# Fitting an antibody Fv to a tetratricopeptide repeat protein

This site on a tetratricopeptide repeat protein from Phycisphaerae poses a mixed chemical problem. Its helices display hydrophobic side chains beside charged ones, so a binder must cover the former without stranding the latter away from water or a partner. All structures and binding effects described here are computed, and none has been checked by experiment.

Target sequence: MSNASDRLTKLQAMLERQPGDTFTLYAIGLEYKKAGDHERAIEHLDKVIQFDPGYCYAYYQKGQILETVGDIDAAKTVYQAGIASARAKGDAHALSELQGALQMIE

Starting antibody: VH: EVQLQQSGAELVRPGASVKLSCKASGYTFTSFSMHWVKQTPVHGLEWIGAIKPKDGKTVYNQKFKGKATLTADISSTTAYMELRSLTSEDSAVYFCISHFGPLGLDYWGQGTTLTVSS VL: DIVMTQSPSSLAVSAGEKVTLSCKSSQSVLDSELKENFLAWYQQKPGLSPTLLIYWVDMQFSGVPDRFTGSGSGTDFTLTITSVQAEDLAVYYCKQYLKKHTFGGGTKLEIK

Predicted structure:
């Protein structure tokens, strides 16, 4: 029925109506990640973080993509920023996920 | 972050009315519809209805028409549900839900326990 | 009303096992404008509010572990947990949000 390209078009139209919608930006980022377009995935996840620095899972997803492309130092940096964000927000679940991801590459 | 803070537990007598509140924060209140859900062990999760805070328009589950009345106050970013003519069948946990329509994204309040007892 | 039927009503599995939960709708939940099925899955841990896992059948919500995946088409939908963990002890609900929202009866998942 729907495929990744078709869904991306729907999400982009929704974003045009509300350009700062971090939920839609995050969904678009994950669609690009699924498609293997890592540059555009990171671009959208960066916009999520820009609009909402407390969006902890955007750091997690960006770090995962950076690991996939082999930039381990950047992945560590992003996970550390996500950990700081999760602590400031008091999000214990996100904190645990980000710490686990960082430990796997240290 | 999106937070929905519901009013505290209520113990009321049959025949009374109660007004439950749901205070929203961390998002633009008028961008999401506010929904209410009833949870009991017997019936599980039952959708009561929704209100659009921007214009006050409501939609109700037919089962709850006449039982529930939904309102919203934009200035205080608070939604309300009034339940009237209470019976023991109204004893439940009630959740408010901030719902972003086309995606179907939901954020749930912590729930308010209502006990209707003589 | 669109009736949502979940099965099984409960199950118990060992940690690390794969589970699949079924949700069937009595009629189409396809939105005619977006051409997406308005089908969501929720997790409710003991004593807590439900939390969104999946929307649009198979879109993971923010913060949901990768082991939770959704699938399905027509009127038949599935939630899959690929490596169940102890913290996944919960009741899982499906919901259609096309017409006046309706929930399934839930599936209780226990970890041995």
């Amino acid at each position: 029925m729907s495929n990744a390209s078709d869904r991306l078009t729907k999400l982009q139209a929704m974003l045009e109506r509300q350009p700062g919608d971090t939920f839609t930006l995050y969904a678009i980022g994950l669609e690009y990640k699924k498609a293997g377009d890592h540059e555009r995935a990171i671009e959208h996840l960066d916009k999520v973080i820009q609009f909402d620095p407390g969006y902890c899972y955007a750091y997690y997803q960006k770090g995962q993509i950076l690991e996939t492309v082999g930039d381990i130092d950047a992945a560590k940096t992003v996970y550390q920023a996500g950990i700081a964000s999760a602590r400031a927000k008091g999000d214990a679940h996100a904190l645990s996920e980000l710490q686990g991801a960082l430990q796997m590459i240290e | 972050e999106v937070q929905l803070q519901q009013s505290g537990a209520e113990l009321v007598r049959p025949g009374a009315s109660v007004k439950l509140s749901c205070k929203a924060s961390g998002y633009t209140f008028t961008s999401f519809s506010m929904h209410w859900v009833k949870q009991t062990p017997v019936h599980g999760l039952e959708w009561i209805g929704a209100i659009k805070p921007k214009d006050g328009k409501t939609v109700y589950n037919q089962k709850f028409k006449g039982k529930a009345t939904l309102t919203a106050d934009i200035s205080s970013t608070t939604a309300y549900m009034e339940l009237r003519s209470l019976t023991s069948e109204d004893s439940a946990v009630y959740f408010c839900i901030s719902h972003f329509g086309p995606l179907g994204l939901d954020y749930w309040g912590q729930g308010t326990t209502l006990t209707v007892s003589s | 009303d669109i009736v949502m039927t979940q099965s099984p009503s409960s199950l118990a599995v060992s940690a690390g096992e794969k589970v699949t939960l079924s949700c069937k709708s009595s009629q189409s939940v396809l939105d005619s404008e977006l051409k997406e099925n308005f089908l969501a899955w929720y997790q409710q841990k003991p004593g807590l509010s439900p939390t969104l896992l999946i929307y649009w059948v198979d879109m993971q919500f923010s913060g949901v572990p990768d082991r939770f995946t959704g699938s399905g088409s027509g009127t038949d939908f599935t939630l899959t947990i690929t490596s169940v963990q102890a913290e996944d002890l919960a009741v899982y609900y499906c919901k259609q949000y096309l017409k006046k929202h309706t929930f399934g009866g839930g599936t209780k998942l226990e970890i041995k």

Numbering is sequential along each chain, with antibody residues marked VH or VL. Each trial mutates the best design so far, called the template.

## The surface around target Arg7 and Met14

Trial 1 combines VH Pro102Thr with VL Trp56Phe and greatly underperforms in silico. In the template, the CDR-H3 proline rests on target Met14, while the CDR-L2 tryptophan covers target Leu11 and Met14 and forms a backbone hydrogen bond with target Arg7. The variant has no reliable pose. A smaller aromatic ring or a looser loop could each disturb this patch.

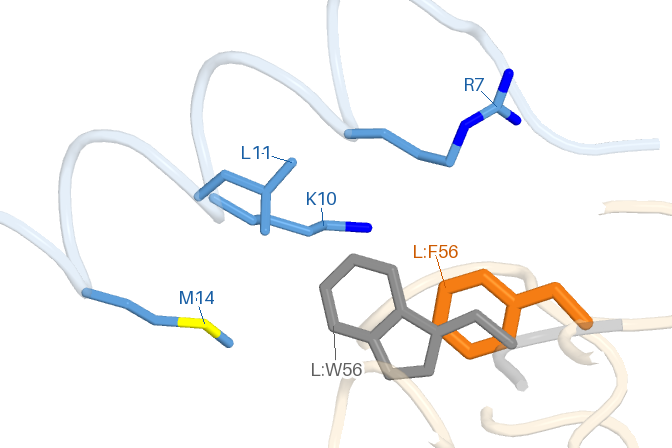
VL Trp56Phe near target Arg7, Lys10, Leu11 and Met14, with the old side chain gray, the new one orange and target residues blue. In every panel, a dashed line is a polar contact in that particular model; some don't hold up in repeat predictions, and the text doesn't count them.

Trial 2, VL Lys35Gly, is predicted to be tolerated, with essentially no change. This CDR-L1 position keeps its backbone hydrogen bond to target Lys10, suggesting that the side chain contributes little. With no gain, the template stays.

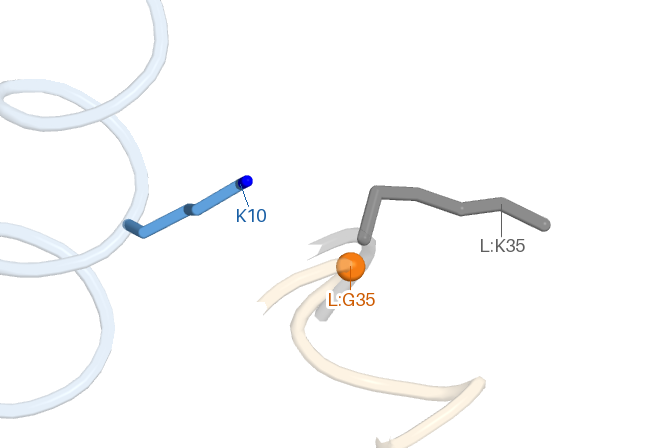
VL Lys35Gly beside target Lys10.

In trial 3, VH Phe100Gly and VH Pro102Ala weaken predicted binding. The phenylalanine only grazes target Met14, Gln18, Asp21 and Thr24, whereas the proline lies against Met14. No dependable pose emerges, but both mutations remove bulk and may make CDR-H3 more flexible.

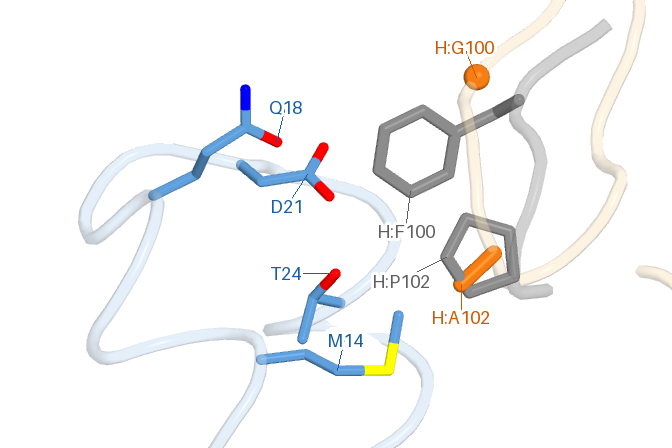
VH Phe100Gly and Pro102Ala with target Met14, Gln18, Asp21 and Thr24.

Trial 4 pairs VL Trp56Glu with VL Met59Phe and is expected to give a much weaker binder. Its placement is uncertain. Glutamate offers a charge where tryptophan covered hydrophobic residues, and a rigid ring may fit poorly where methionine lay against target Arg7 and Glu31.

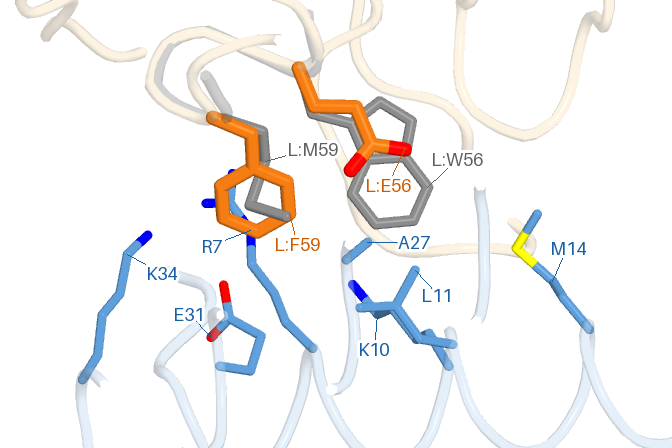
VL Trp56Glu and Met59Phe, overlaid on the template's pose, near target Arg7, Leu11, Met14 and Glu31.

Trial 5, VH Phe100Ala with VH Leu105Phe, underperforms in silico. It trims a lightly touching side chain and enlarges the CDR-H3 leucine that meets target Phe23. Crowding is possible, though without a trustworthy pose the cause stays open.

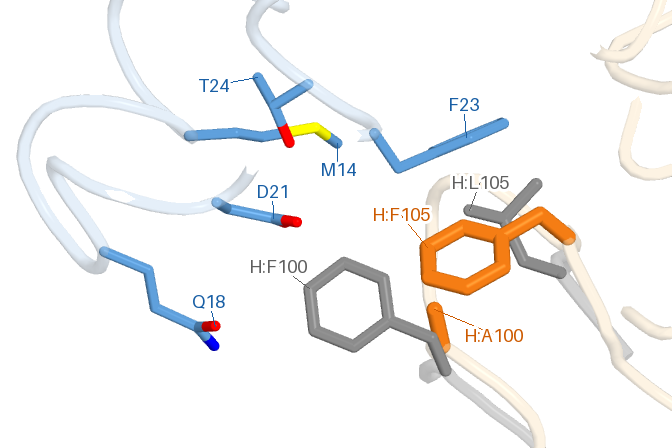
VH Phe100Ala and Leu105Phe near target Met14, Asp21 and Phe23.

Trial 6 introduces VL Tyr55Phe and VL Asp58Glu, and predicted binding is far weaker. The framework tyrosine just brushes target Ala27, and the aspartate forms a salt bridge with target Arg7. Although both mutations are conservative, no clear pose results. The lost hydroxyl may have supported the loops, or the longer acid may misplace its charge.

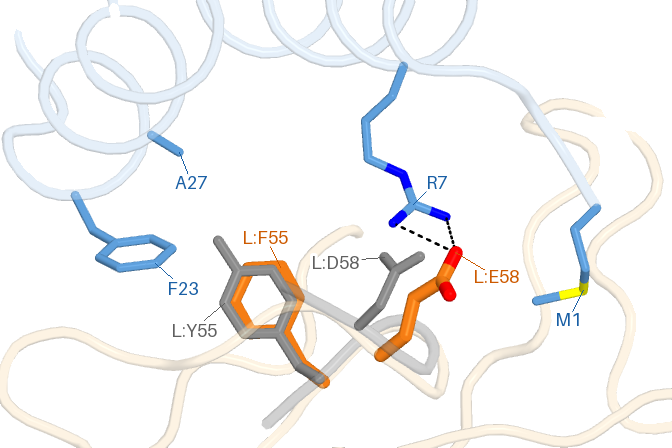
VL Tyr55Phe and Asp58Glu near target Arg7, Phe23 and Ala27.

## Target Phe23 and the surrounding contacts

Trial 7, VH Tyr107Phe with VL Ser62Met, outperforms the template in silico. VH position 107 still meets target Phe23 without its hydroxyl. VL Met62 keeps serine's contacts with target Tyr26 and Tyr55 and also reaches target Tyr57. A long, flexible, nonpolar chain plausibly suits these rings, although either mutation could supply the gain. Both enter the template.

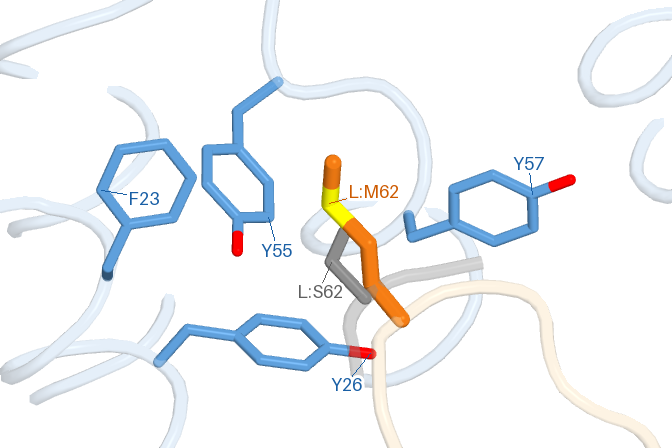
VL Ser62Met with target Phe23, Tyr26, Tyr55 and Tyr57.

In trial 8, VH Leu105Arg and VL Asp58Ser are predicted to be severely damaging. The pose is unresolved, but the chemistry suggests two costs: a charge replaces the leucine on target Phe23, and serine cannot form the salt bridge to target Arg7.

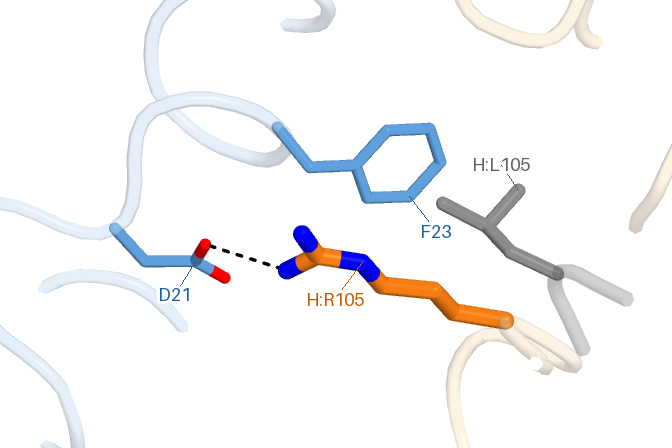
VH Leu105Arg near target Asp21 and Phe23.

Trial 9 makes VH Leu105Tyr alone, and predicted binding is weaker. Tyrosine still touches target Phe23, but its neighbors rearrange. VH Leu103 loses that ring, VL Met62 trades target Tyr57 for it, and VH Phe100 settles on target Met14. The larger side chain seems to upset the surrounding fit.

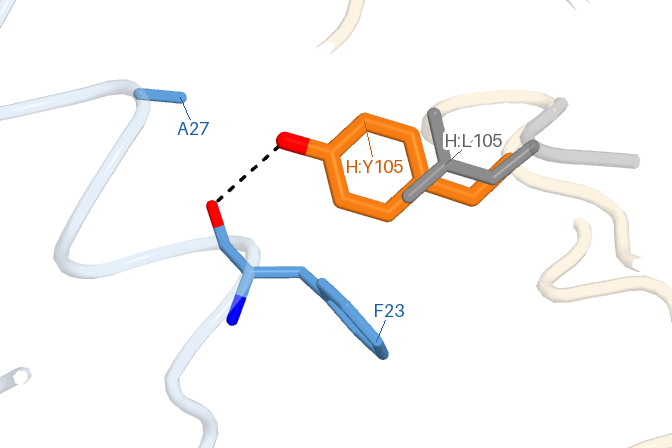
VH Leu105Tyr beside target Phe23 and Ala27.

Trial 10, VH Leu103Thr with VL Leu30Ile, underperforms by a wide margin in silico. The CDR-H3 leucine spans target Met14 and Phe23, which a short, polar threonine would struggle to do. VL Leu30 has no consistent target contact but may shape CDR-L1. With no reliable pose, both explanations are tentative.

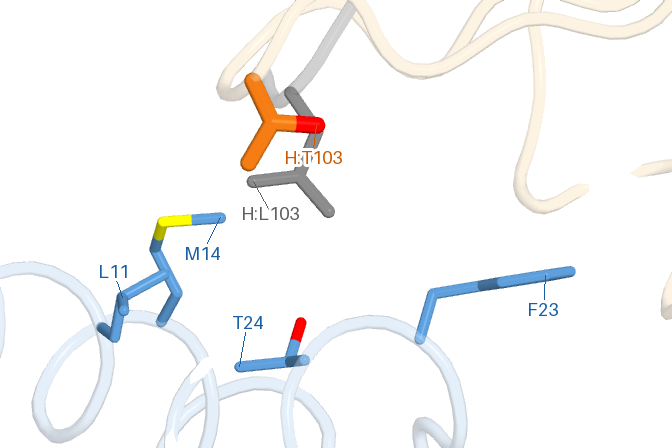
VH Leu103Thr among target Leu11, Met14, Phe23 and Thr24.

With VH Phe107Met and VL Met59Tyr, trial 11 is expected to be a far weaker binder. One mutation removes a ring from target Phe23, and the other adds one by target Arg7 and Glu31. The model cannot place this variant with confidence. As in trial 4, an aromatic at VL position 59 accompanies a loss, but never in isolation.

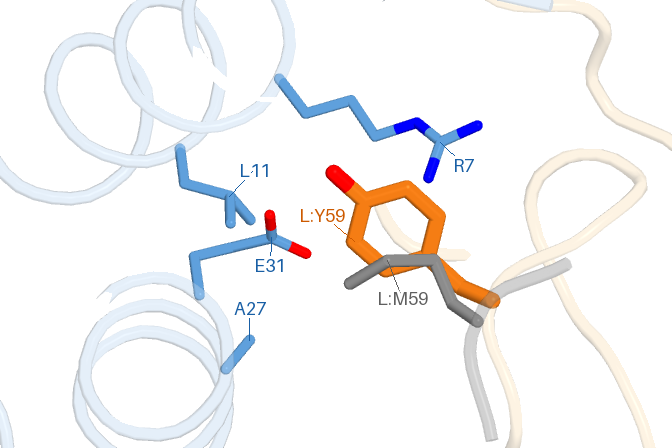
VL Met59Tyr near target Arg7, Leu11, Ala27 and Glu31.

Trial 12 joins VH Pro102Gly to VH Phe107Leu, and predicted binding is much weaker. Glycine has no side chain to offer target Met14, and leucine presents no flat face to target Phe23. Either might explain the result, though no firm pose supports this reading.

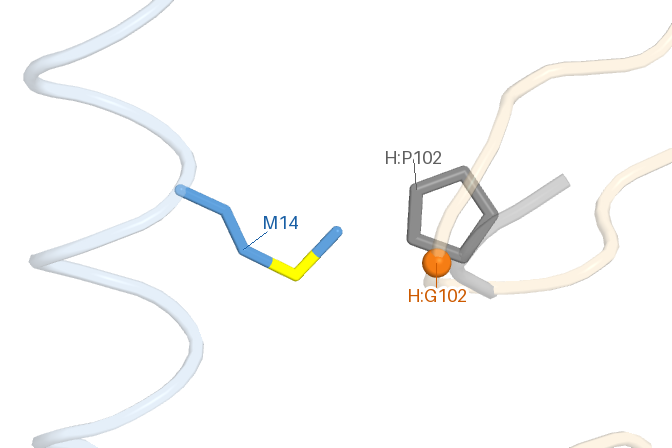
VH Pro102Gly beside target Met14.

Trial 13, VH Leu105Ile, is predicted to be advantageous and becomes the template. Both residues pack against target Phe23, so the contacts alone do not explain the gain. Isoleucine keeps the same size and nonpolar character, and its branch nearer the backbone may fit better or steady the loop.

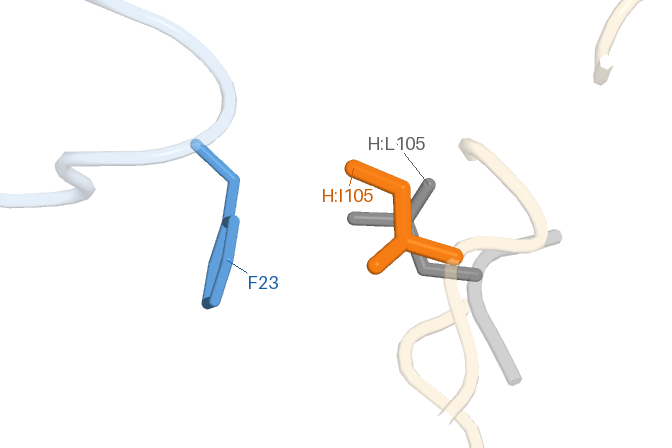
VH Leu105Ile beside target Phe23.

## The charged rim and nearby framework

Trial 14 combines VH Phe100Lys with VL Leu34Ile, and predicted binding is stronger. In this template the phenylalanine lies against target Asp21, and lysine turns that contact into a salt bridge. Meanwhile, VL position 34 loses its backbone hydrogen bond to target Lys10 and loosens on target Met14, and VL Met59 leaves target Glu31. The new charge pair is the likelier source of the gain, though it is not tested alone. Both mutations carry forward.

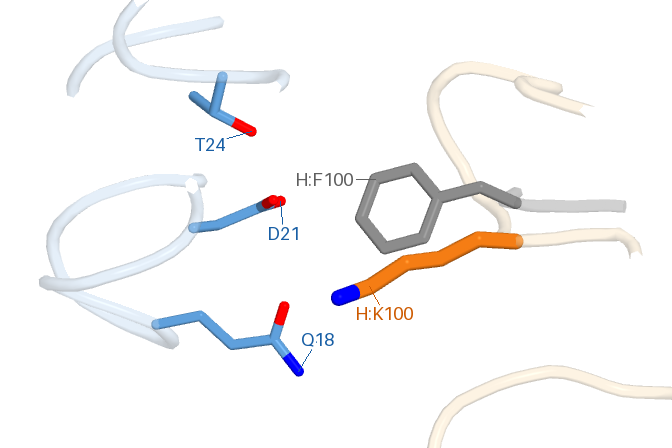
VH Phe100Lys near target Gln18, Asp21 and Thr24.

Trial 15, VL Ile34Leu with VL Lys35Glu, performs about as well as the template in silico and is not adopted. Leucine regains the backbone hydrogen bond to target Lys10, and glutamate keeps the one lysine made, without adding a salt bridge. Together with trial 2, this suggests that VL position 35 works through its backbone.

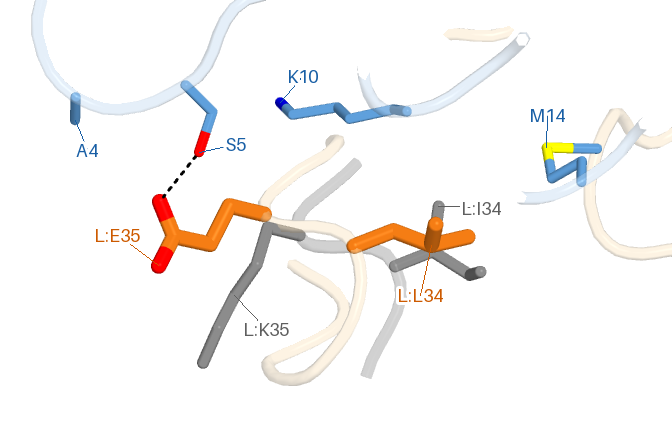
VL Ile34Leu and Lys35Glu near target Lys10 and Met14.

In trial 16, VH Ile105Phe and VL Met59Asp are predicted to be highly damaging. Phenylalanine keeps target Phe23 and adds target Tyr26, and VH Tyr27 also reaches Phe23, but VH Leu103 loses target Met14 and VH Glu1 loses target Lys89. Aspartate gives up methionine's contact with target Ala27 and forms salt bridges with target Arg7 and Lys34, yet sits close to target Glu31. Repulsion and disturbed packing may outweigh the new contacts.

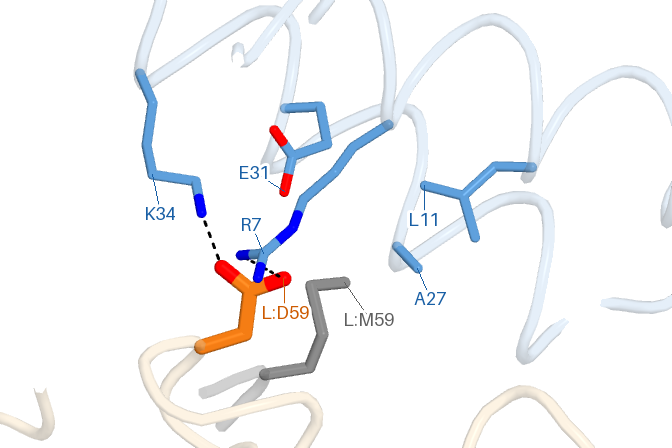
VL Met59Asp among target Arg7, Ala27, Glu31 and Lys34.

Trial 17, VL Tyr55Leu, is expected to give a much weaker binder. The tyrosine only skims target Ala27, while leucine engages target Phe23. VH Phe107 loses that ring, and VL Ile34 gains a backbone hydrogen bond to target Lys10. Considering trial 6 too, this framework tyrosine may help position its neighbors.

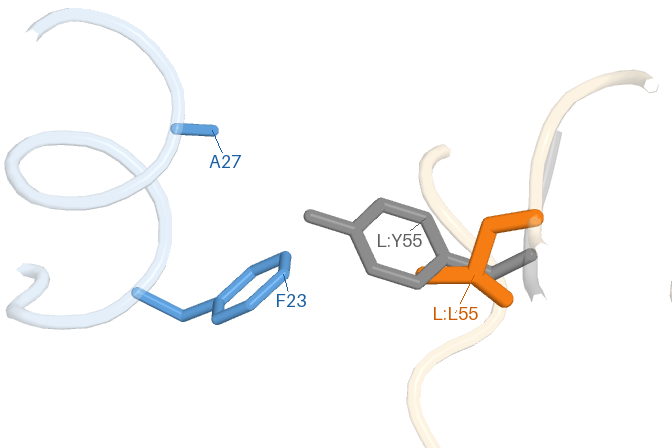
VL Tyr55Leu near target Phe23 and Ala27.

Trial 18 introduces VL Glu33Arg and VL Glu36Arg and falls far below the template in silico. In CDR-L1, the first glutamate pairs with target Arg17, and the second with target Arg7 and Lys10. No convincing pose remains, but reversing both charges probably turns attraction into repulsion.

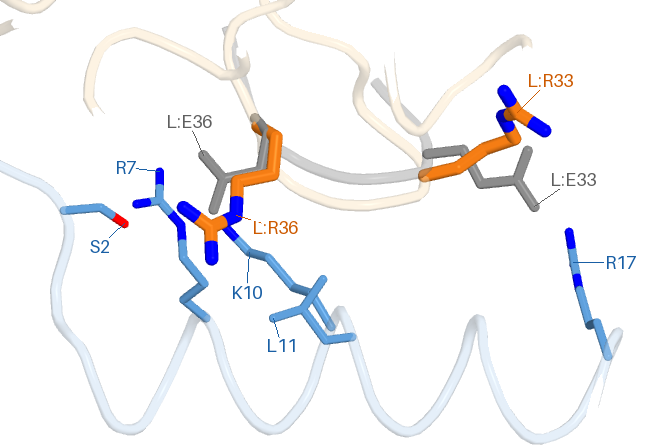
VL Glu33Arg and Glu36Arg, overlaid on the template's pose, near target Arg7, Lys10 and Arg17.

## What this target wants from a binder

The best design is the template from trial 14, carrying VH Phe100Lys, Leu105Ile and Tyr107Phe with VL Leu34Ile and Ser62Met. Its interface is modeled with confidence, and its predicted binding is far stronger than the starting antibody's.

Final antibody: VH: EVQLQQSGAELVRPGASVKLSCKASGYTFTSFSMHWVKQTPVHGLEWIGAIKPKDGKTVYNQKFKGKATLTADISSTTAYMELRSLTSEDSAVYFCISHKGPLGIDFWGQGTTLTVSS VL: DIVMTQSPSSLAVSAGEKVTLSCKSSQSVLDSEIKENFLAWYQQKPGLSPTLLIYWVDMQFMGVPDRFTGSGSGTDFTLTITSVQAEDLAVYYCKQYLKKHTFGGGTKLEIK

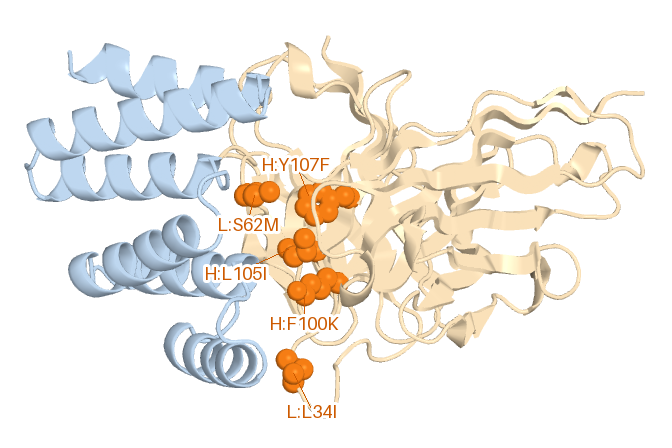
The final complex, with the target pale blue, the antibody pale orange and side chains that differ from the start as orange spheres.

The predictions favor a closely fitted hydrophobic center. VH Pro102, VH Leu103 and VL Trp56 cover target Met14. Target Phe23 is met by the rings of VH Phe32 and Phe107 and by the aliphatic VH Leu103 and Ile105. Flexible methionines suit the edges, with VL Met62 against the target's tyrosines and VL Met59 against target Arg7 and Ala27.

Around that center, they favor complementary charges: VL Glu33, Glu36 and Asp58 for target Arg17, Lys10 and Arg7, and VH Lys100 for target Asp21. VL position 35 accepts varied side chains.

They disfavor an aromatic ring at VH position 105 and replacing VL Tyr55, despite its slight contact. On the less direct evidence of paired mutations, it also seems best to avoid shrinking the hydrophobic center or making it polar, removing or reversing the VL acids, and placing a ring or an acid at VL position 59.